Scientist: The target is a VOC domain-containing protein from Fundidesulfovibrio: MSAVSLTPNLMVENVHRAAAFWCGLLGFTFRMGVDSARGFHQALDPGADLVYAQFVSGSCEVMVQRRDSLGGELPLLAGRPTGGAFTLYLQVDDLEALHARLKDAVTTVKGPETAFYGMREWYVTDPDGTVVCLAQPAGA

The starting nanobody, numbered sequentially along its chain, is: DVQLQASGGGSVQAGGSLRLSCVASQNLDDFLSEGWYRQVPGSQRERVALIYGGNIKYAGSVEGRFTISRDNAKNSIYLQMNNLKPEDSAVYYCRAIYVKSYWGQGTQVTVSS

The predicted pose of the binder on its target:
């Protein structure tokens, strides 16, 4: 058996705030969400009490799920801090343009700088503490 | 579409205080960030205070004198400005980031010597 796809499901405190990061800042598209009454949403409705959402950009997908929903399904996770002990490595097509647009709107953890392996890298956090590395080959 | 209504500006003498208010048309907890910016004519807007993921940051020139806060029940963002200086004179804009960046209409602060 081989893997077909891999999609992170990030625990978040607020799905709308996560959508502001992934869609508003990073240009992902809201694909669908689920509200607290198990209603399905094909568009981001500011009035909806969303507990889950899917964001897509090309072949990239990220899911987010609110703590009460994810912790209800998986009690092991209910008390853990959001953000985790991992990074998401997101290769983008124009890091310089993205940095110029976003540098005043997000918290920088590190960079932008060129790693010894030839990648231009900028580490930011989302509002739930998830660390995202926005990356591009140097000289691209 | 998010609407932001800024108010609370005015004229004060140096050393005085003002409190700016910004009322949002949407729950503040849904925003990625909220902040106050200021602009003098002919200059770019500069960030004065930012709330991002519950963390607060201030411009060095206002740290210790200005305080940003929120009242979620009133969908309101505040900037308490103490010990005002003539160089603090500017139009102050609130900003909220959701699916895009939204700006209030601005409120003028004038600090005289």
């Amino acid at each position: 058996m081989s893997a077909v796809s891999l999609t992170p499901n990030l625990m978040v405190e607020n799905v709308h705030r996560a959508a502001a990061f992934w869609c508003g800042l990073l240009g992902f598209t809201f694909r669908m969400g689920v509200d607290s009454a198990r209603g399905f949403h094909q568009a981001l409705d500011p009035g909806a009490d969303l507990v889950y959402a899917q964001f897509v950009s090309g072949s990239c997908e990220v899911m987010v799920q609110r703590r009460d929903s994810l912790g209800g399904e998986l009690p092991l996770l209910a008390g853990r801090p959001t953000g985790g002990a991992f990074t998401l490595y997101l290769q983008v097509d124009d890091l310089e343009a993205l940095h110029a647009r976003l540098k005043d709107a997000v918290t920088t953890v590190k960079g932008p700088e060129t790693a010894f392996y030839g990648m231009r890298e900028w580490y930011v956090t989302d509002p739930d503490g998830t660390v995202v590395c926005l990356a591009q080959p140097a000289g691209a | 579409d998010v609407q932001l209504q800024a108010s609370g500006g005015g004229s004060v003498q140096a050393g005085g205080s003002l409190r700016l208010s910004c009322v949002a048309s949407q729950n503040l907890d849904d925003f990625l960030s909220e902040g106050w910016y200021r602009q003098v004519p002919g200059s770019q807007r500069e960030r004065v205070a930012l709330i991002y993921g519950g963390n607060i940051k201030y411009a060095g020139s206002v740290e210790g004198r200005f305080t940003i806060s929120r009242d979620n029940a009133k969908n309101s963002i505040y900037l308490q400005m103490n010990n005002l200086k003539p160089e603090d004179s500017a139009v102050y804009y609130c900003r909220a980031i959701y699916v895009k960046s939204y700006w209030g209409q601005g409120t003028q602060v004038t600090v005289s010597s």

All structures and outcomes here are computed predictions, with no laboratory measurement behind them.

The first candidate makes D30T in CDR1 and G53R in CDR2. Asp30 hydrogen-bonds to target Asn14 and rests against His16, while Gly53 only grazes target Pro127. What happens?

Colleague: Predicted binding is weaker, so the starting design remains the reference. Thr30 keeps the His16 contact but loses the Asn14 bond, and binder Ile97 leaves target Ala105. Arg53 gains hydrogen bonds to target Thr125 and the Asp126 backbone, which apparently do not make up for the losses.

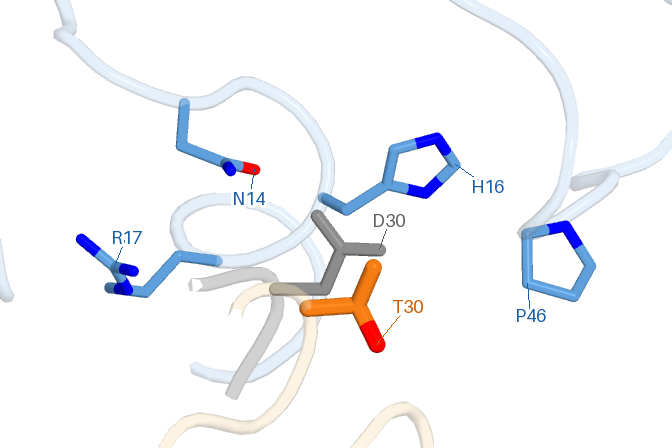
D30T near target Asn14 and His16, with the old side chain gray, the new one orange and target residues blue. Here and below, any dashes link polar atoms that lie close in one sampled model; some don't hold up in repeat predictions, and the text doesn't count them.

Scientist: What about D30N with I97R and V99L in CDR3? Asp30 has those same contacts, Ile97 lies against target Ala105, and Val99 brushes target Gly24 and Leu44.

Colleague: Predicted binding is stronger, and all three enter the reference. Asn30 keeps both contacts and adds hydrogen bonds to the target backbone at Arg17 and Pro46. Arg97 meets target Leu25, and Leu99 settles against Leu44. An amide can donate hydrogen bonds where a carboxylate cannot, and leucine reaches farther than valine. Either could help, but their shares cannot be separated.

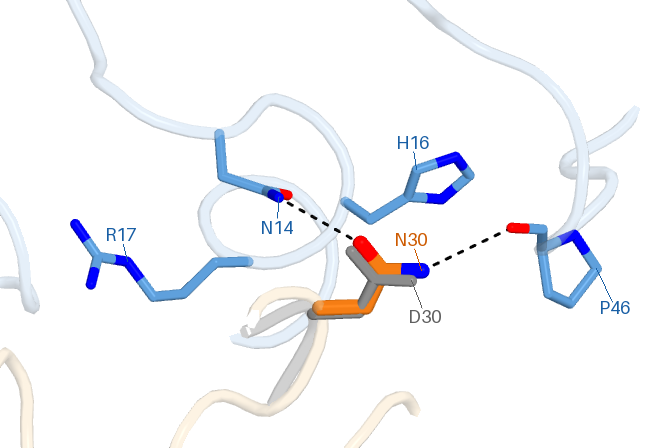
D30N with target Asn14, His16, Arg17 and Pro46.

Scientist: Next are D29G, G53I and L99Q. In CDR1, Asp29 bonds through its backbone to target Asn14. Gly53 skims target Arg17 and Pro127, and Leu99 sits on Leu44.

Colleague: The set is predicted to be severely damaging. No reliable bound arrangement emerges, so contacts cannot explain it. A looser CDR1, crowding at 53 or a polar group at 99 might each contribute.

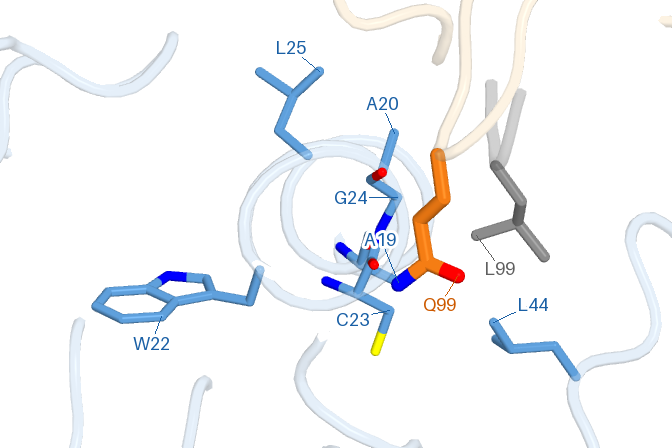
L99Q, laid onto the earlier design's pose, near target Ala20, Gly24 and Leu44.

Scientist: And F31L, K57R and L99V? Phe31 in CDR1 lightly touches target Arg17, Lys57 in CDR2 grazes target Thr107, and Leu99 has its Leu44 contact.

Colleague: Predicted binding is much weaker. Leu31 and Arg57 stay peripheral, and Val99 touches target Ala19, Ala20 and Leu44. However, binder Tyr98 loses its hold on target His16, and Asn30 loses its backbone bond to Arg17. The shorter valine may shift CDR3, though the other substitutions could matter too.

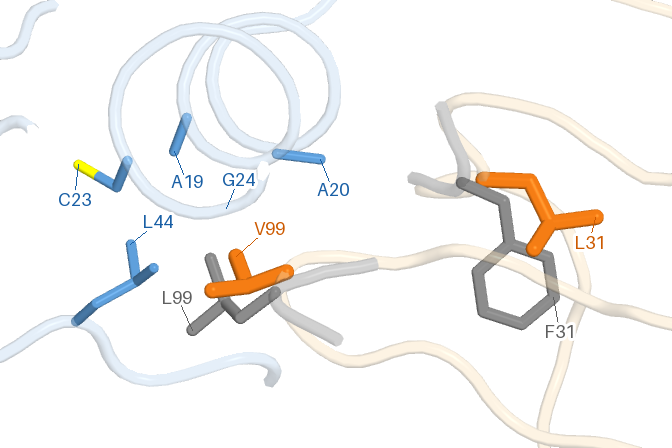
L99V and F31L, with target Ala19, Ala20 and Leu44.

Scientist: How do Y52F and K57E fare? Tyr52 in CDR2 lies across target Val106, Thr107, Asp126 and Pro127 and hydrogen-bonds to the Thr125 backbone. Lys57 just reaches Thr107.

Colleague: They are predicted to be damaging. Phe52 retains most of the packing and adds target Phe21, but has no hydroxyl for Thr125. Binder Asn30 also loses its bonds to the target backbone. Glu57 stays at the margin, so I suspect the missing hydroxyl, although the charge reversal is not ruled out.

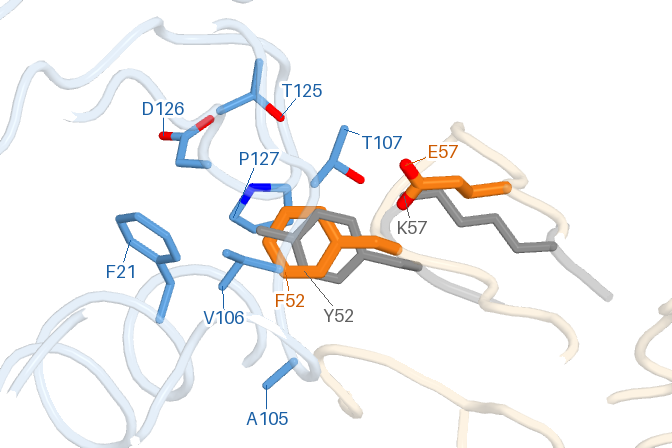
Y52F and K57E, with target Phe21, Val106, Thr107, Thr125 and Pro127.

Scientist: What does L99E do alone, replacing the leucine against target Leu44?

Colleague: It makes predicted binding much weaker. Glu99 contacts target Gly24 instead, binder Arg97 moves from target Leu25 to Ala105, and Asn30 loses its bonds to the target backbone. A carboxylate probably suits this nonpolar patch poorly, and the disturbance appears to spread to CDR1.

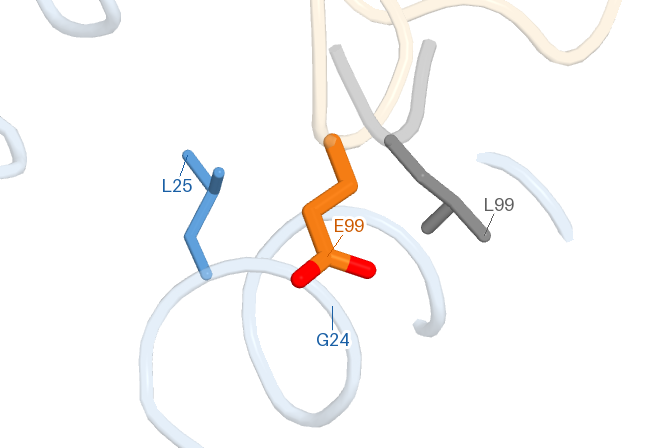
L99E near target Gly24 and Leu25, with the old binder laid onto the new pose.

Scientist: And L32F in CDR1? Leu32 nestles among target Ala20, Phe21, Leu25 and Pro127.

Colleague: That substitution is predicted to be very damaging. Phe32 keeps Ala20 and Leu25 but loses Phe21 and Pro127, while binder Tyr52 parts from target Asp126. Both side chains are hydrophobic, so the likely problem is shape: a broad, rigid ring may not fit where leucine does.

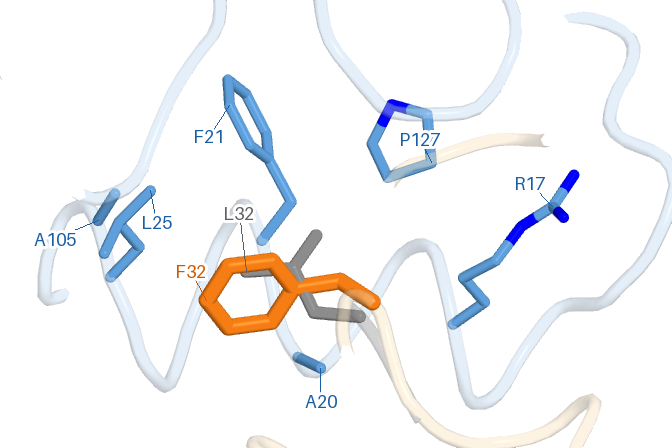
L32F among target Ala20, Phe21, Leu25 and Pro127.

Scientist: Suppose L32I comes with Y52E. Leu32 occupies that same hydrophobic patch, and Tyr52 covers target Val106 and Pro127 while bonding to Thr125.

Colleague: Weaker binding is predicted. Ile32 preserves leucine's contacts, whereas Glu52 only skims target Ala105 and Thr107. Losing the tyrosine's ring and hydrogen bond seems the likelier cause, though that does not establish isoleucine as harmless.

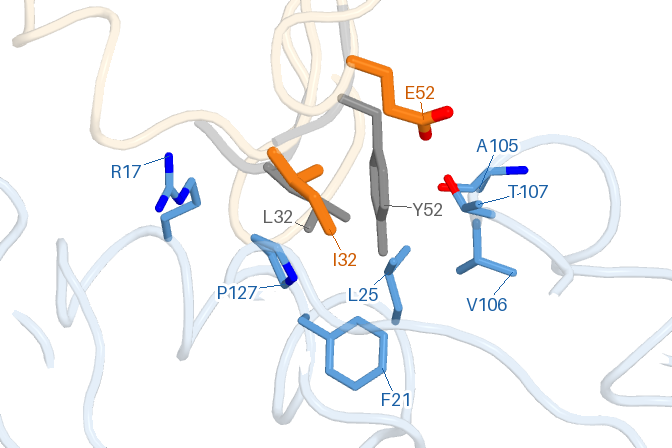
L32I and Y52E, with target Phe21, Leu25, Ala105, Thr107 and Pro127.

Scientist: The next candidate has L28V in CDR1 and N55R in CDR2. Neither original residue touches the target consistently.

Colleague: This pair is predicted to be advantageous and joins the reference. Val28 still has no steady contact, and Arg55 lightly touches target Thr107 and the stretch around Asp126. Binder Asp29 adds a hydrogen bond to target Asn14, and Arg97 reaches Ala105, although framework Arg70 comes near the similarly charged target Arg17. Arginine's reach toward an acidic residue may help, as might a subtle adjustment of CDR1.

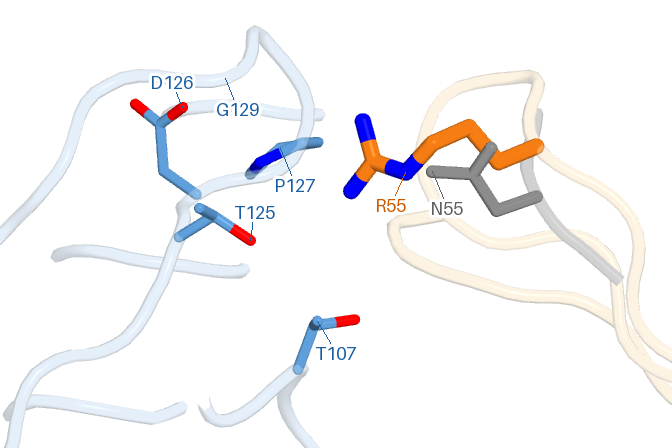
N55R beside target Thr107, Thr125, Asp126, Pro127 and Gly129.

Scientist: What about G54D, next door in CDR2? Gly54 has no lasting target contact.

Colleague: It is predicted to be tolerated, with essentially no change, so the reference keeps glycine. Asp54 merely grazes target Pro127, probably too peripheral to matter.

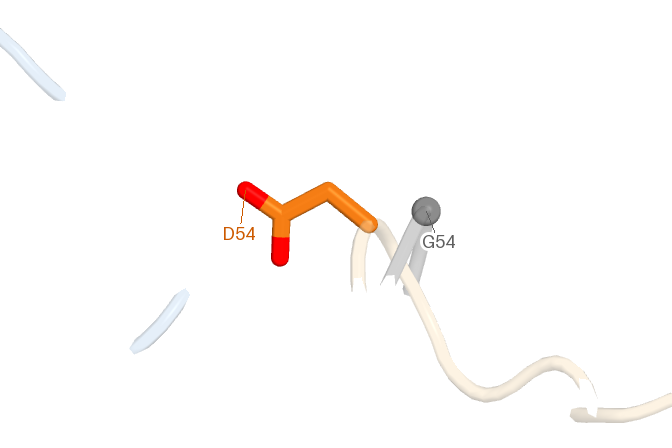
G54D, with no target residue close enough to draw.

Scientist: Now G54D is paired with Y52F. Gly54 is clear of the target, while Tyr52 touches target Val106, Asp126 and Pro127 and bonds to the Thr125 backbone.

Colleague: Here predicted binding is weaker. Phe52 holds the packing but loses the hydrogen bond, even as binder Arg55 gains bonds to Thr125 and Asp126. Asp54 again grazes Pro127. Since G54D alone is neutral, the tyrosine hydroxyl is probably what this candidate misses.

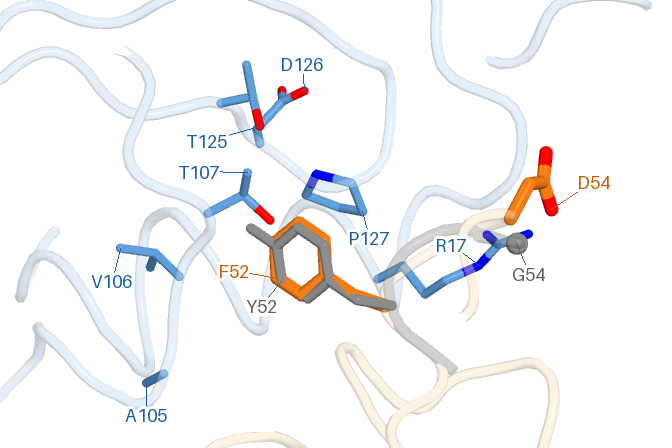
Y52F and G54D, with target Val106, Thr125, Asp126 and Pro127.

Scientist: Consider Q26M, L32P and Y98W. Gln26 in CDR1 brushes target Pro46, and Leu32 contacts target Phe21, Leu25 and Pro127. Tyr98 in CDR3 rests on target His16 and Pro46, hydrogen-bonding to the histidine.

Colleague: Predicted binding is far weaker, with no dependable placement from which to read contacts. Proline could distort CDR1, and tryptophan is bulkier than tyrosine and lacks its hydroxyl, but neither can be singled out.

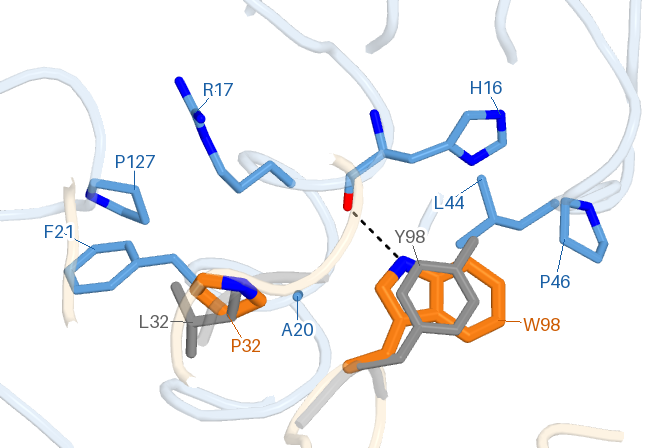
Y98W and L32P, with target His16, Phe21, Pro46 and Pro127.

Scientist: How about D29G, R97K and Y98N? Asp29 now hydrogen-bonds to target Asn14 and Arg17 and forms a salt bridge with the latter. Arg97 touches target Ala105, and Tyr98 holds His16 and Pro46.

Colleague: Together they are predicted to be highly damaging. Gly29 retains only the backbone bond to Asn14, Asn98 contacts target Ala20 instead, and binder Leu99 trades Leu44 for Leu25. Lys97 still meets Ala105, so the lost salt bridge and aromatic contacts look more responsible.

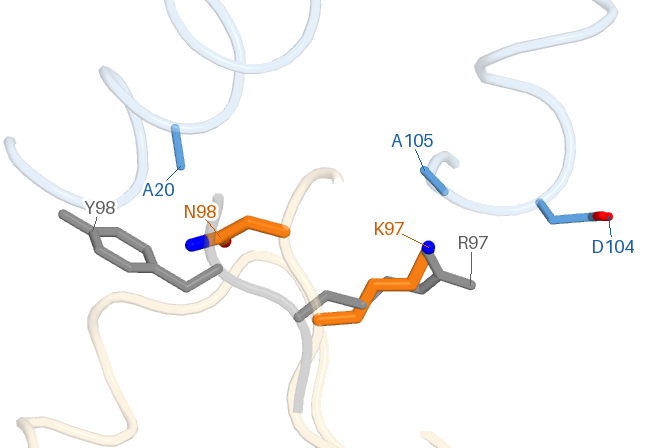
Y98N and R97K near target Ala20, Asp104 and Ala105, with the old binder laid onto the new pose.

Scientist: What of L32E, Y52N and L99M? Leu32 sits by target Phe21, Leu25 and Pro127, Tyr52 spans Val106 to the Thr125 backbone, and Leu99 meets Leu44.

Colleague: Much weaker binding is predicted, and the complex is too uncertain to assign contacts. Placing a charge in the hydrophobic patch while removing the nearby ring plausibly undermines the interface. Methionine's own effect is unknown.

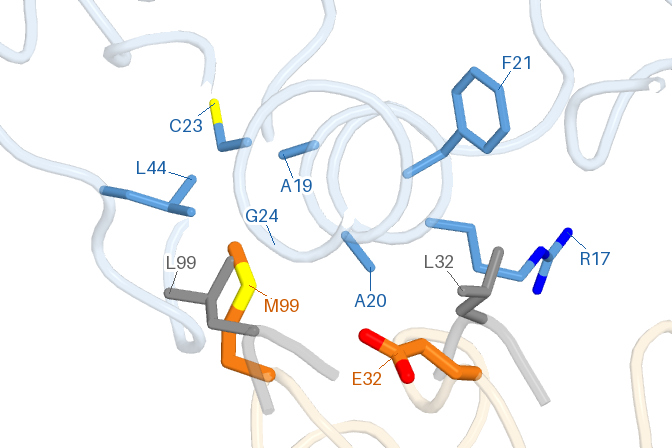
L99M and L32E, with target Ala20, Phe21, Gly24 and Leu44.

Scientist: And E34V alone? Glu34 in CDR1 makes no regular contact with the target.

Colleague: Predicted binding is stronger, making this the reference. Val34 makes no regular contact either, so the contacts do not explain the gain. Valine's preference for strands, or the removal of a charge, might act indirectly.

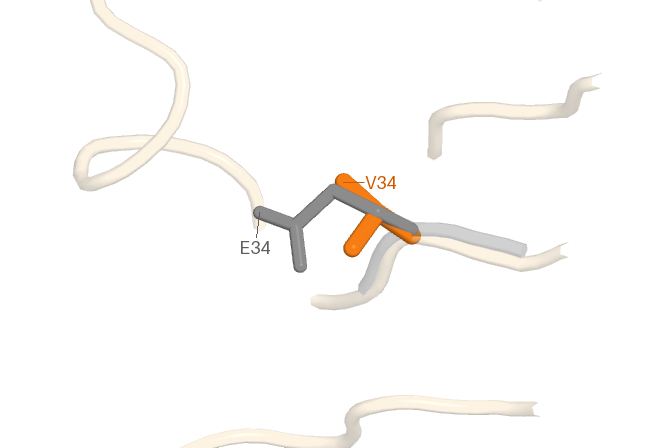
E34V, with no target residue near enough to show.

Scientist: Take D29T, L32D and Y52N. Asp29 engages target Asn14 and Arg17, and Leu32 touches Leu25 and Pro127. Tyr52 covers target Val106, Thr107, Asp126 and Pro127 and bonds to Thr125.

Colleague: The combination is predicted to be severely damaging. Thr29 keeps the Asn14 bonds but loses Arg17, Asp32 rests only on target Ala20, and Asn52 scarcely reaches Ala105 and Thr107. Losing both the salt bridge and so much hydrophobic packing probably accounts for it.

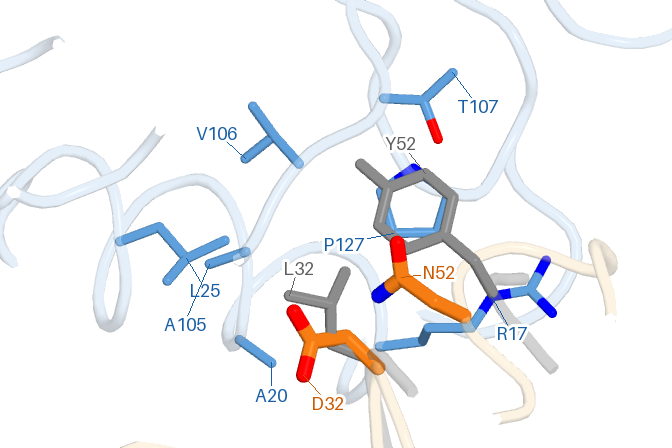
Y52N and L32D, with target Ala20, Leu25, Val106, Thr107 and Pro127.

Scientist: Which design comes out best overall?

Colleague: The one carrying L28V, D30N, E34V, N55R, I97R and V99L, whose predicted binding is much stronger than the start's, with a confidently modelled interface: DVQLQASGGGSVQAGGSLRLSCVASQNVDNFLSVGWYRQVPGSQRERVALIYGGRIKYAGSVEGRFTISRDNAKNSIYLQMNNLKPEDSAVYYCRARYLKSYWGQGTQVTVSS

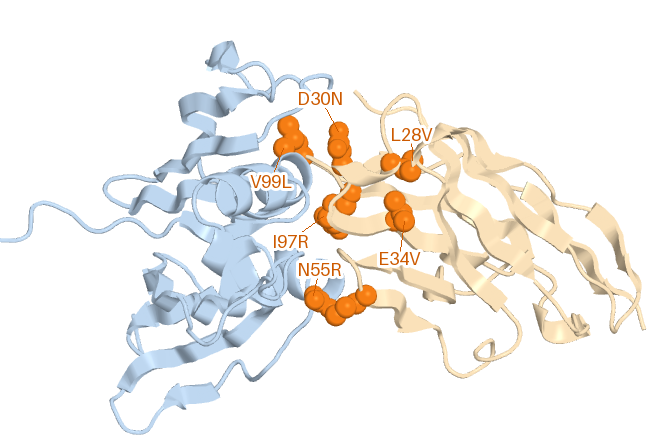
The whole final complex, with the target pale blue, the binder pale orange and side chains that differ from the start as orange spheres.

Scientist: So what does this target want from a binder?

Colleague: The predictions favor well-fitted leucines at binder position 32, against target Leu25 and Pro127, and at 99, against Leu44. They favor tyrosines that both pack and hydrogen-bond: Tyr52 reaching the target's Thr125 backbone, and Tyr98 engaging His16. On the polar side, binder Asp29 pairs with target Arg17, and Asn30 bonds to Asn14 and the Pro46 backbone.

Binder Arg55, bonding to target Thr125 and Asp126, and Arg97, against Leu25 and Ala105, extend the interface, though support for these and for positions 29, 30 and 98 comes only from combined substitutions. Valine is favored over glutamate at 34 despite making no steady contact.

The clearest things to avoid, by these predictions, are phenylalanine at 32, a negative charge at 99 and loss of the hydroxyl at 52. Combinations that put an acid or proline at 32, or replace Asp29 or Tyr98, are also disfavored.